# Reshaping a nanobody against a DUF560 domain-containing protein

The starting design was a 117-residue nanobody modelled against a DUF560 domain-containing protein from Ancylomarina euxinus. All structures and binding effects here were computed, not measured.

Target sequence: MCFNHIRLLLIVSNTQLRSSYLKGQIYRLRLSRDIIPAKLFADIKYSYVDYDYSYNNNSLLQHIAEFNLSWRIHKKLSFSANYEGSFEKSKTYTRLYFNLIKRF

Starting design: QVQLQESGGGLVQPGGSLRLSCAASGSIFSIVGNGWYRQAPGKQRELVAAIFRDGSTHYADSVKGRFTISRDNAKNTVYLQMNSLKPEDTAVYYCTAVDTKPAREYWGQGTQVTVSS

Predicted starting complex, target first:
């Protein structure tokens, strides 16, 4: 595997929200890589959400993890796996789904 | 992206009732709060009510006891029940949704509420 065909993308960001009833910020980390160029791609995202309710002392702290794996099995056949998890103090939401695309 | 569509506005007599609806579509699973704002002609836009993911609510003093915000998660719809309407409630009402993925407040197009004899 040639080094020129392996791309590692690292993005770190901060986004602020200002609304009349919710305010705060999100810190985000994204890591993307062609594991096998043109055939196998992976993308990982993590978000830390720190929002406050504007009218009381409560807050929303949320951890969001996302994973995508994309696989070109054959010229006309592709598969992807997608995971999303959202983790809060008392509530967890997760989702896993797959796509298979055949071209004729 | 999240799209919001308000409905239920119209003309009503003082003392009457209306229920506004806000249907959400798109990538809605990361919505953590919803709100209703209103803007009367010549006035600043104001928050009327908010409902948060944990079910807690907030109301402007001018509408407490008369308006109720609620959410139906199965229909992805937020409601504003408006009772004992007064002429000063006349405004365009906008629904909003606050998202964490990305950090954004989405706005509907607005629905007119007119309280007049």
């Amino acid at each position: 595997m040639c080094f020129n065909h392996i791309r590692l993308l690292l993005i770190v960001s901060n986004t602020q929200l200002r609304s009349s009833y919710l305010k705060g910020q999100i810190y985000r980390l994204r890591l993307s890589r062609d594991i096998i160029p043109a055939k196998l791609f992976a993308d990982i995202k993590y978000s830390y959400v720190d929002y406050d309710y504007s009218y009381n002392n409560n807050s929303l702290l949320q951890h969001i993890a996302e994973f995508n794996l994309s696989w070109r099995i054959h010229k006309k056949l592709s598969f992807s796996a997608n995971y999303e998890g959202s983790f809060e103090k008392s509530k967890t939401y997760t989702r896993l789904y797959f796509n298979l695309i055949k071209r004729f | 992206q999240v799209q919001l569509q308000e409905s239920g506005g119209g003309l009503v007599q003082p003392g009457g009732s209306l229920r506004l609806s806000c249907a959400a579509s798109g990538s809605i699973f990361s919505i953590v709060g919803n709100g209703w704002y209103r803007q009367a002609p010549g006035k600043q836009r104001e928050l009327v009510a908010a409902i948060f993911r944990d079910g807690s609510t907030h109301y402007a003093d001018s509408v407490k006891g008369r308006f109720t915000i609620s959410r139906d998660n199965a229909k992805n719809t937020v409601y504003l029940q408006m009772n004992s309407l007064k002429p000063e409630d006349t405004a365009v009402y906008y629904c909003t949704a606050v998202d964490t993925k990305p950090a954004r407040e989405y706005w509907g197009q607005g629905t007119q509420v007119t309280v007049s004899s």

Numbering runs sequentially along each chain, not by an antibody scheme. Residues belong to the binder unless labelled as the target's.

The three binding loops, CDR1 to CDR3, lay across the target's strands and adjoining loops. Gly35, Ala50, Phe52, Thr96 and Val98 gathered around target Tyr21, together with framework residues Tyr37 and Leu47. Elsewhere, Arg53 and Lys101 paired with target glutamates. This design was the first running best.

## Round 1: p.His58Tyr + p.Thr100Pro

His58 in CDR2 rested against target Tyr55. Thr100 in CDR3 touched target Val49 and Tyr51 and hydrogen-bonded to target Gln62. With these changes, the binder was predicted to be a looser partner, and they were dropped.

Tyr58 kept its neighbour. Pro100 gained a backbone bond to target Arg28 but lost the bond to target Gln62, and its rigid ring may have suited the loop poorly.

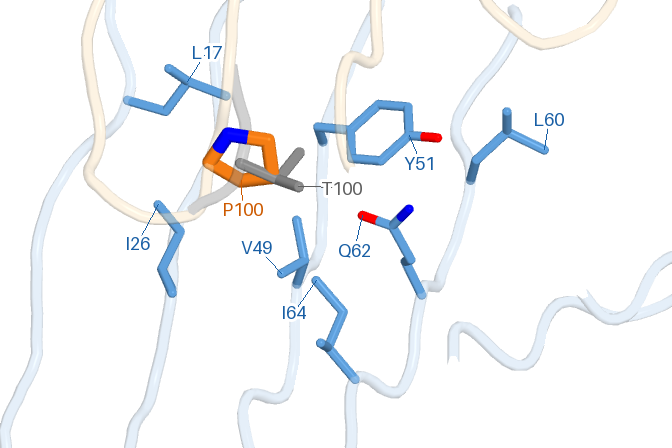
Close-up of p.Thr100Pro, old side chain gray and new orange, with target residues including Val49, Tyr51 and Gln62 in blue. Each close-up shows one of several predicted models, with close polar atoms joined by dashes; a bond that most other predictions lack is treated as absent in the text.

## Round 2: p.Gly35Ser + p.Phe52Trp + p.Val98Leu

Gly35 in CDR1 bonded through its backbone to target Tyr21, which Phe52 in CDR2 and Val98 in CDR3 also touched. The changes left the modelled interaction about as strong and were not kept.

The pose shifted: Trp52 hydrogen-bonded to target Asn58 and Ser59, while Tyr37 left target Ser20. Gains and losses plausibly cancelled.

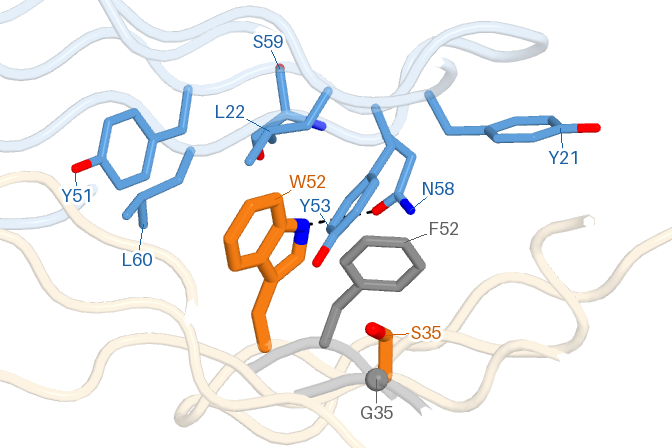
p.Phe52Trp + p.Gly35Ser beside target Tyr21, Tyr53 and Asn58.

## Round 3: p.Phe29Trp + p.Ser56Trp + p.Thr100Ile

Phe29 in CDR1 lay against target Tyr93 and Arg95, Ser56 in CDR2 grazed target Tyr53, and Thr100 bonded to target Gln62. The predicted effect on binding was unfavorable, so the starting design stayed.

Trp56 and Ile100 reached more of the target, but Val98 and Ala103 lost some packing. The added bulk may have displaced existing contacts.

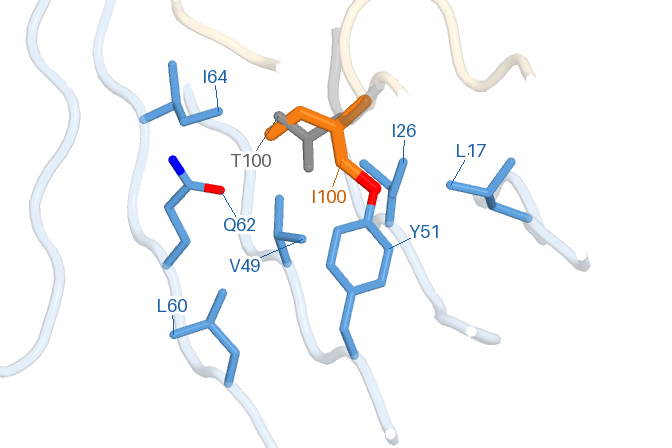
p.Thr100Ile among target Ile26, Val49 and Ile64.

## Round 4: p.Val98Asp + p.Asp99Glu

In CDR3, Val98 nestled against target Leu17, Tyr21 and Leu22, and the Asp99 backbone bonded to target Tyr51. Relative to the running best, predicted affinity was lowered, and the pair was discarded.

Asp98 retained only target Tyr21, and Glu99 found no lasting partner. Burying a carboxylate among oily side chains is costly, which probably contributed.

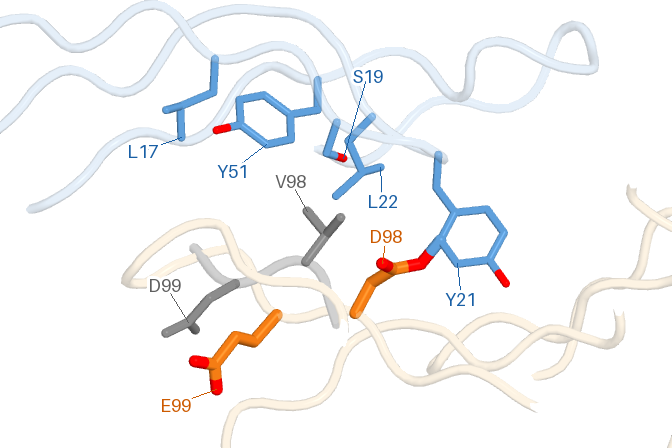
p.Val98Asp + p.Asp99Glu near target Leu17, Tyr21 and Leu22.

## Round 5: p.Phe29Pro + p.Arg53Leu + p.Ala103Trp

Phe29 touched target Tyr93, Arg53 in CDR2 formed a salt bridge with target Glu88, and Ala103 in CDR3 met target Thr15 and Ile26. The result was predicted to be a far looser partner and was set aside.

No reliable binding arrangement emerged, so contacts could not show which change mattered.

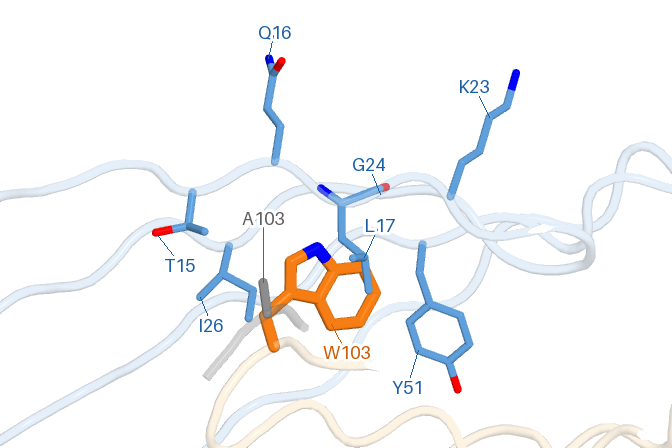
p.Ala103Trp with target Thr15, Leu17 and Ile26.

## Round 6: p.Val32Tyr + p.His58Arg

Val32 in CDR1 sat against target Tyr51 and Leu60, and His58 against target Tyr55. The pair greatly weakened the modelled interaction and was dropped.

The binder could not be placed with confidence. Tyrosine may have overfilled the valine's space, though the new charge could also have mattered.

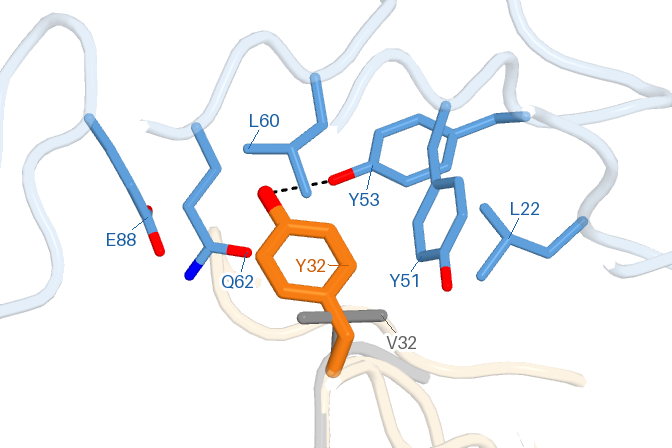
p.Val32Tyr beside target Tyr51 and Leu60.

## Round 7: p.Gly33Glu + p.Ser56Val + p.Val98Ile

Gly33 in CDR1 brushed target Tyr21 and Leu22, where Val98 also packed, and Ser56 skimmed target Tyr53. The computed effect on binding was roughly null, and the running best stood.

Glu33 hydrogen-bonded to target Tyr55, perhaps offsetting lost bonds to target Ser20. Ile98, like leucine earlier, kept hydrophobic contact through target Leu22 and Tyr51.

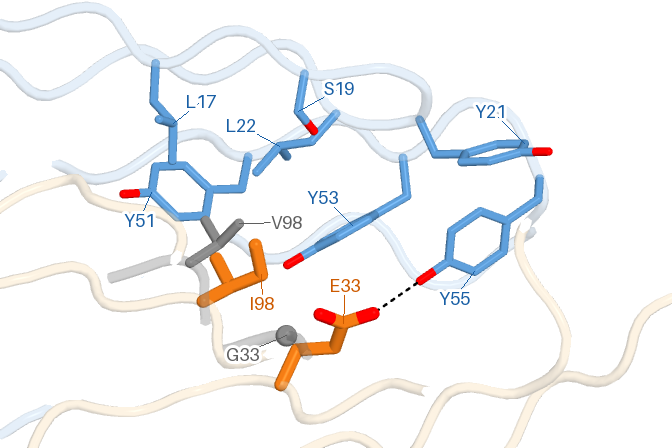
p.Val98Ile + p.Gly33Glu near target Leu22, Tyr51 and Tyr55.

## Round 8: p.Thr100Trp + p.Arg104Val

Thr100 bonded to target Gln62, while Arg104, also in CDR3, only grazed target Leu17 and Tyr51. Predicted affinity fell below that of the running best, and neither change was kept.

Trp100 spread across target Ile26, Ser47, Val49 and Ile64, while Leu47 lost target Ser20. Accommodating the large ring may have strained the fit elsewhere.

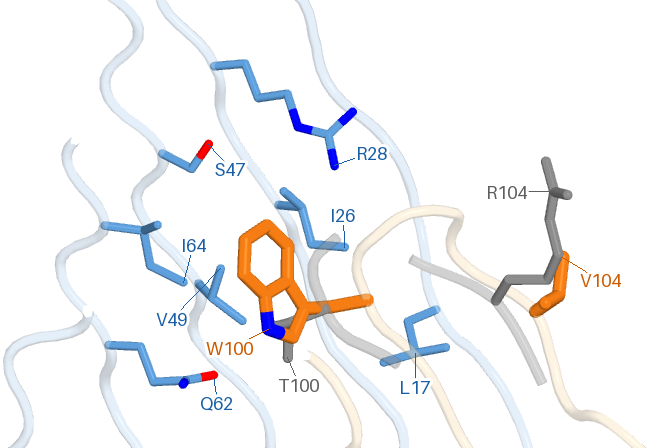
p.Thr100Trp + p.Arg104Val with target Leu17, Ile26 and Val49.

## Round 9: p.Ala50Tyr + p.Thr100Phe

Ala50 in CDR2 touched target Tyr21, and Thr100 lay on target Val49 and Tyr51. With both rings built in, the binder was expected to be a far looser partner, and they were discarded.

There was no dependable pose to inspect. Crowding was plausible, since both replaced small side chains in contact with the target.

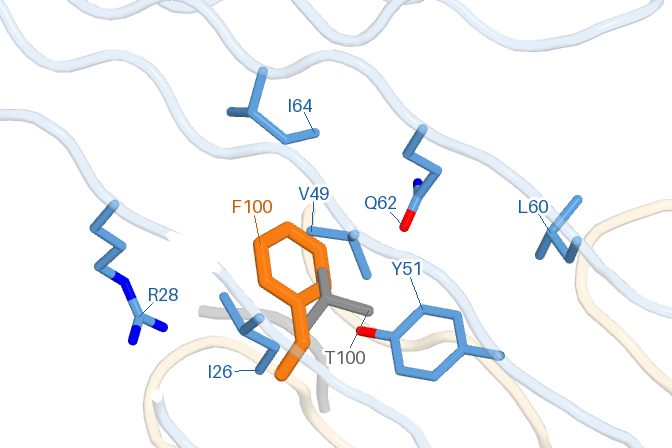
p.Thr100Phe near target Val49, Tyr51 and Gln62.

## Round 10: p.Phe52Trp + p.Arg53Glu + p.Asp54Tyr

In CDR2, Phe52 and Asp54 leaned on target Tyr53, and Arg53 paired with target Glu88. The trio sharply weakened the predicted interaction and was dropped.

The binder's placement became uncertain. Trp52 had been tolerated in round 2, so repulsion between Glu53 and target Glu88, or the bulk of Tyr54, seemed likelier causes.

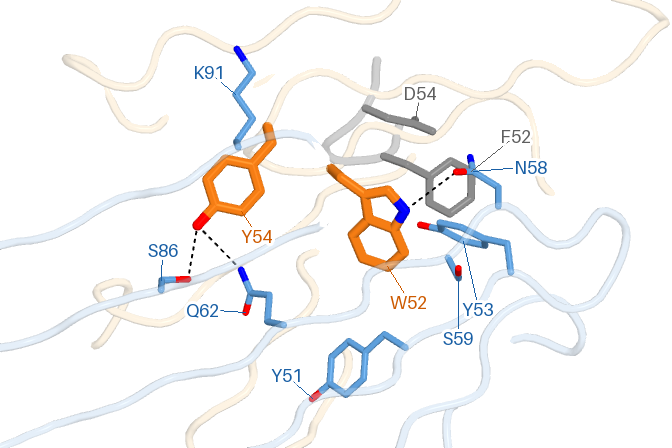
p.Phe52Trp + p.Asp54Tyr beside target Tyr51, Tyr53 and Asn58.

## Round 11: p.Ser56Asp + p.Thr100Pro

Ser56 scarcely reached target Tyr53, and Thr100 bonded to target Gln62. The modelled effect on binding was unfavorable, leaving the running best in place.

Asp56 gained a hydrogen bond to target Asn58, while Pro100 made only packing contacts. A second setback with proline cast suspicion on it without isolating it.

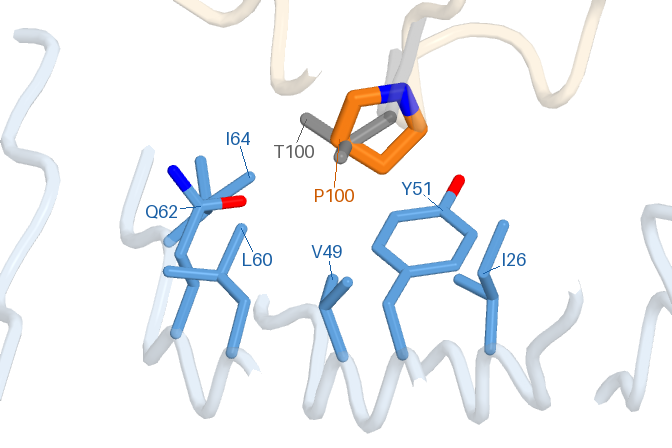
p.Thr100Pro among target Ile26, Val49 and Tyr51.

## Round 12: p.Gly33Ser + p.Asp99Glu + p.Thr100Arg

Gly33 lightly touched target Tyr21 and Leu22, while Asp99 and Thr100 both engaged target Tyr51. Against the running best, predicted affinity was greatly lowered, and the set was abandoned.

No trustworthy complex was available to explain this. A long, charged arginine may have fitted badly on the largely hydrophobic patch beneath it.

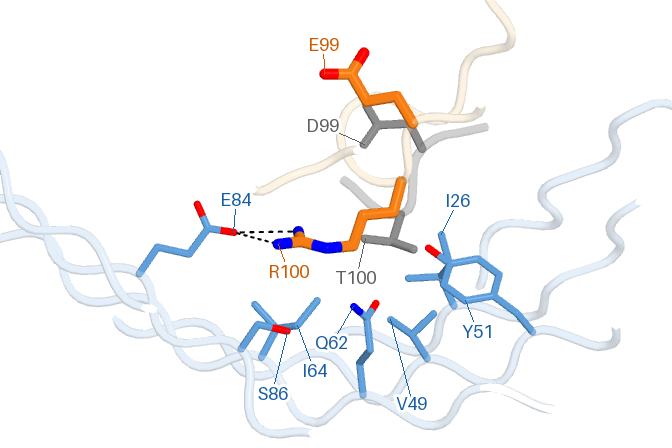
p.Thr100Arg + p.Asp99Glu with target Val49, Tyr51 and Ile64.

## Round 13: p.Thr100Ser + p.Glu105Lys

Thr100 contacted target Val49, Tyr51 and Gln62, and Glu105 in CDR3 met target Ser19. The altered binder was predicted to be a looser partner and was not retained.

Ser100 preserved the bond to target Gln62 but lost target Tyr51, and Lys105 bonded to the backbone of target Arg18. Either threonine's missing methyl group or the charge reversal could have been responsible.

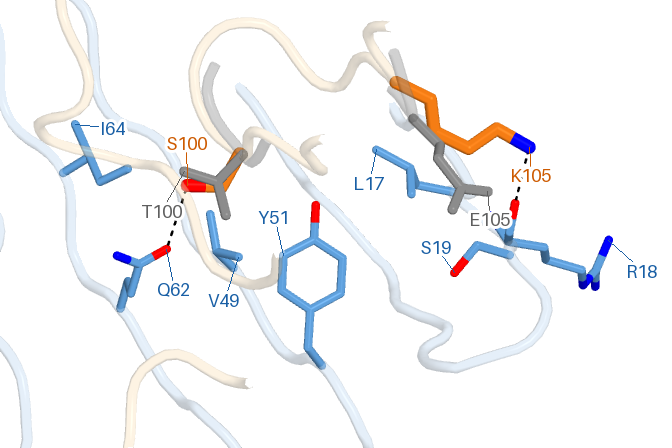
p.Thr100Ser + p.Glu105Lys near target Arg18, Ser19 and Gln62.

## Round 14: p.Val32Phe + p.Asp99Ala

Val32 touched target Tyr51 and Leu60, and the Asp99 backbone bonded to that same tyrosine. The pair weakened the computed interaction and was dropped.

Ala99 kept the backbone bond, and Phe32 added target Val49 and Gln62. The contacts did not explain the decline, although both designs with a ring at binder position 32 had now fared poorly.

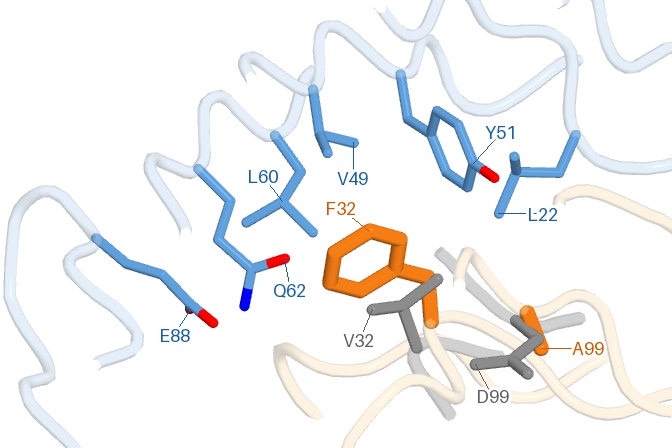
p.Val32Phe + p.Asp99Ala beside target Tyr51, Leu60 and Gln62.

## Round 15: p.Phe52Met + p.Asp54Asn + p.Thr100Val

Phe52 and Asp54 shared target Tyr53, and Thr100 bonded to target Gln62. The predicted effect on binding was essentially null, so nothing was carried forward.

Met52 still covered target Tyr21 and Tyr53. Val100 lost the bond to target Gln62 and made a backbone bond to target Arg28. Valine resembles threonine in shape, suggesting that compact branching mattered more than the hydroxyl.

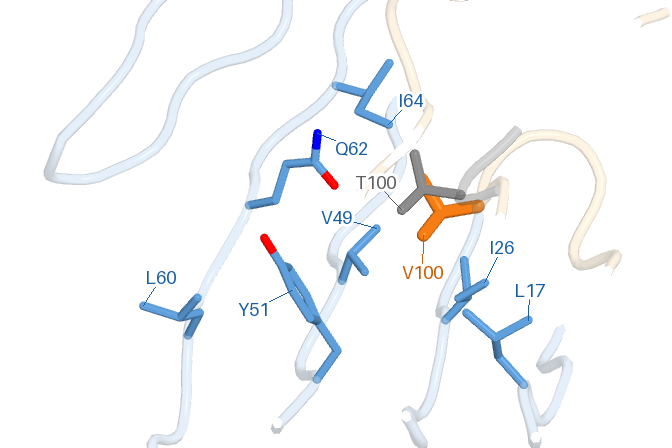
p.Thr100Val among target Ile26, Val49 and Gln62.

## Round 16: p.Phe52Tyr + p.His58Gly

Phe52 lay against target Tyr21, Leu22 and Tyr53, and His58 against target Tyr55. Predicted affinity was raised, and this design became the running best.

Tyr52 kept the ring's packing and added hydrogen bonds to the target backbone at Tyr21, Ser54 and Tyr55. Gly58 hardly reached target Tyr55, which Ala50 now touched. The new hydroxyl was a plausible contributor, though glycine may also have made room.

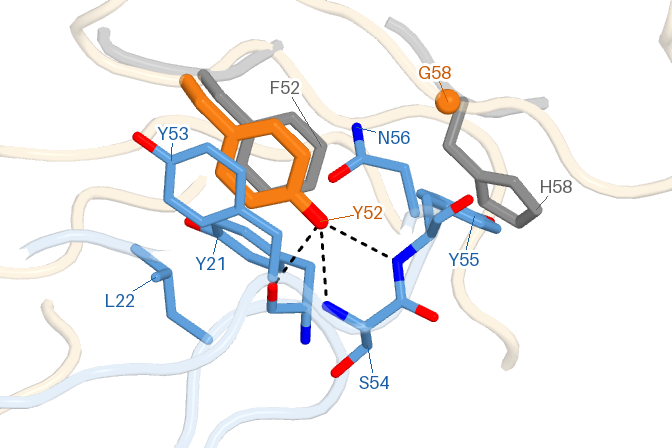
p.Phe52Tyr + p.His58Gly with target Tyr21, Ser54 and Tyr55.

## Round 17: p.Gly33Ala + p.Tyr52Glu + p.Glu105Tyr

Gly33 grazed target Tyr21, Tyr52 both packed against and bonded to it, and Glu105 hydrogen-bonded to target Ser19. These changes gave a far looser predicted partner, so the round 16 design stayed.

Glu52 found hydrogen bonds but lost target Tyr21 and Leu22, and the Gly35 bond to target Tyr21 disappeared. Polar contacts apparently could not replace the ring's packing, though the other changes may have contributed.

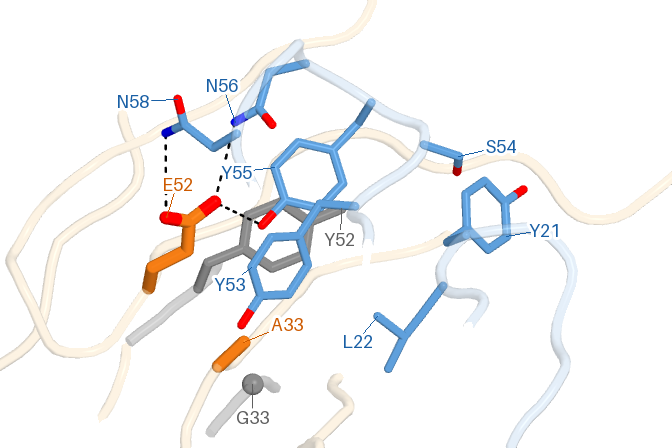
p.Tyr52Glu + p.Gly33Ala near target Tyr21, Leu22 and Tyr53.

## Round 18: p.Ser30Thr + p.Arg53Ser + p.Gly58Tyr

Ser30 in CDR1 and Gly58 made only glancing contact with target Glu84 and Tyr55, respectively, while Arg53 formed its salt bridge with target Glu88. The trio strengthened the modelled interaction and was kept.

Thr30 packed against target Ile64 and bonded through its backbone to target Gln62. Ser53 hydrogen-bonded to target Tyr51, Glu88 and, through its backbone, target Ser90. Tyr58 restored packing on target Tyr55. Together these contacts may have outweighed the lost salt bridge.

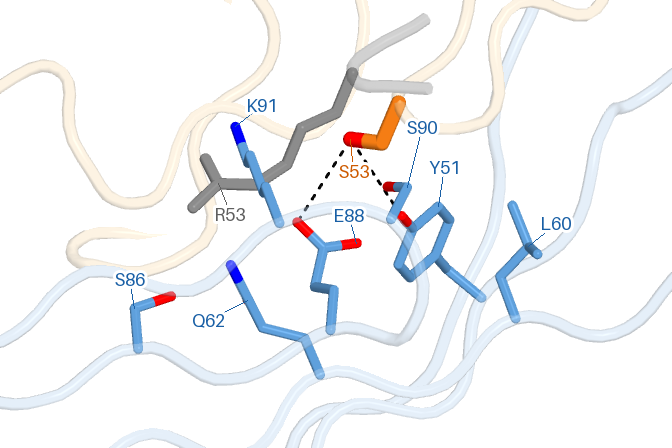
p.Arg53Ser beside target Tyr51, Glu88 and Ser90.

## The final design: p.Ser30Thr + p.Phe52Tyr + p.Arg53Ser + p.His58Tyr

The round 18 design was the overall best. Its predicted binding was far better than the start's, although the interface was modelled with only moderate confidence.

Final sequence: QVQLQESGGGLVQPGGSLRLSCAASGSIFTIVGNGWYRQAPGKQRELVAAIYSDGSTYYADSVKGRFTISRDNAKNTVYLQMNSLKPEDTAVYYCTAVDTKPAREYWGQGTQVTVSS

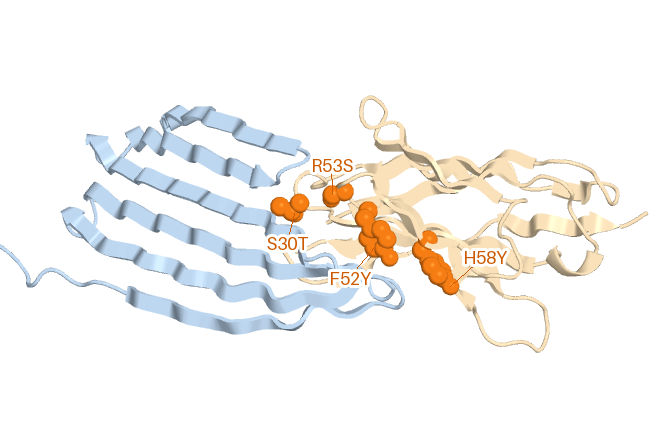
The whole final complex, target pale blue and binder pale orange, with side chains that differ from the start as orange spheres.

## What this target wants from a binder

Because changes always came in groups, preferences at single positions remained inferences. The predictions favored enclosing target Tyr21 with small Gly35 and Ala50, hydrogen-bonding Tyr37 and Thr96, and aliphatic side chains at binder positions 47 and 98.

In CDR2, they favored Tyr52 for combined packing and hydrogen bonding, and small, polar Ser53 near target Glu88. Binder position 58 was more permissive, with glycine and tyrosine each appearing in an improved design. Across the target's strands, the favored design used compact, branched Thr30, Val32 and Thr100, with Phe29 on target Tyr93 and Lys101 paired with target Glu66.

The predictions disfavored binders with acidic residues at 52, 53 or 98, aromatic rings at 32 or 50, and proline or larger side chains at 100. Extra contacts alone were a poor guide: the favored designs added hydrogen bonds while preserving the packing around target Tyr21.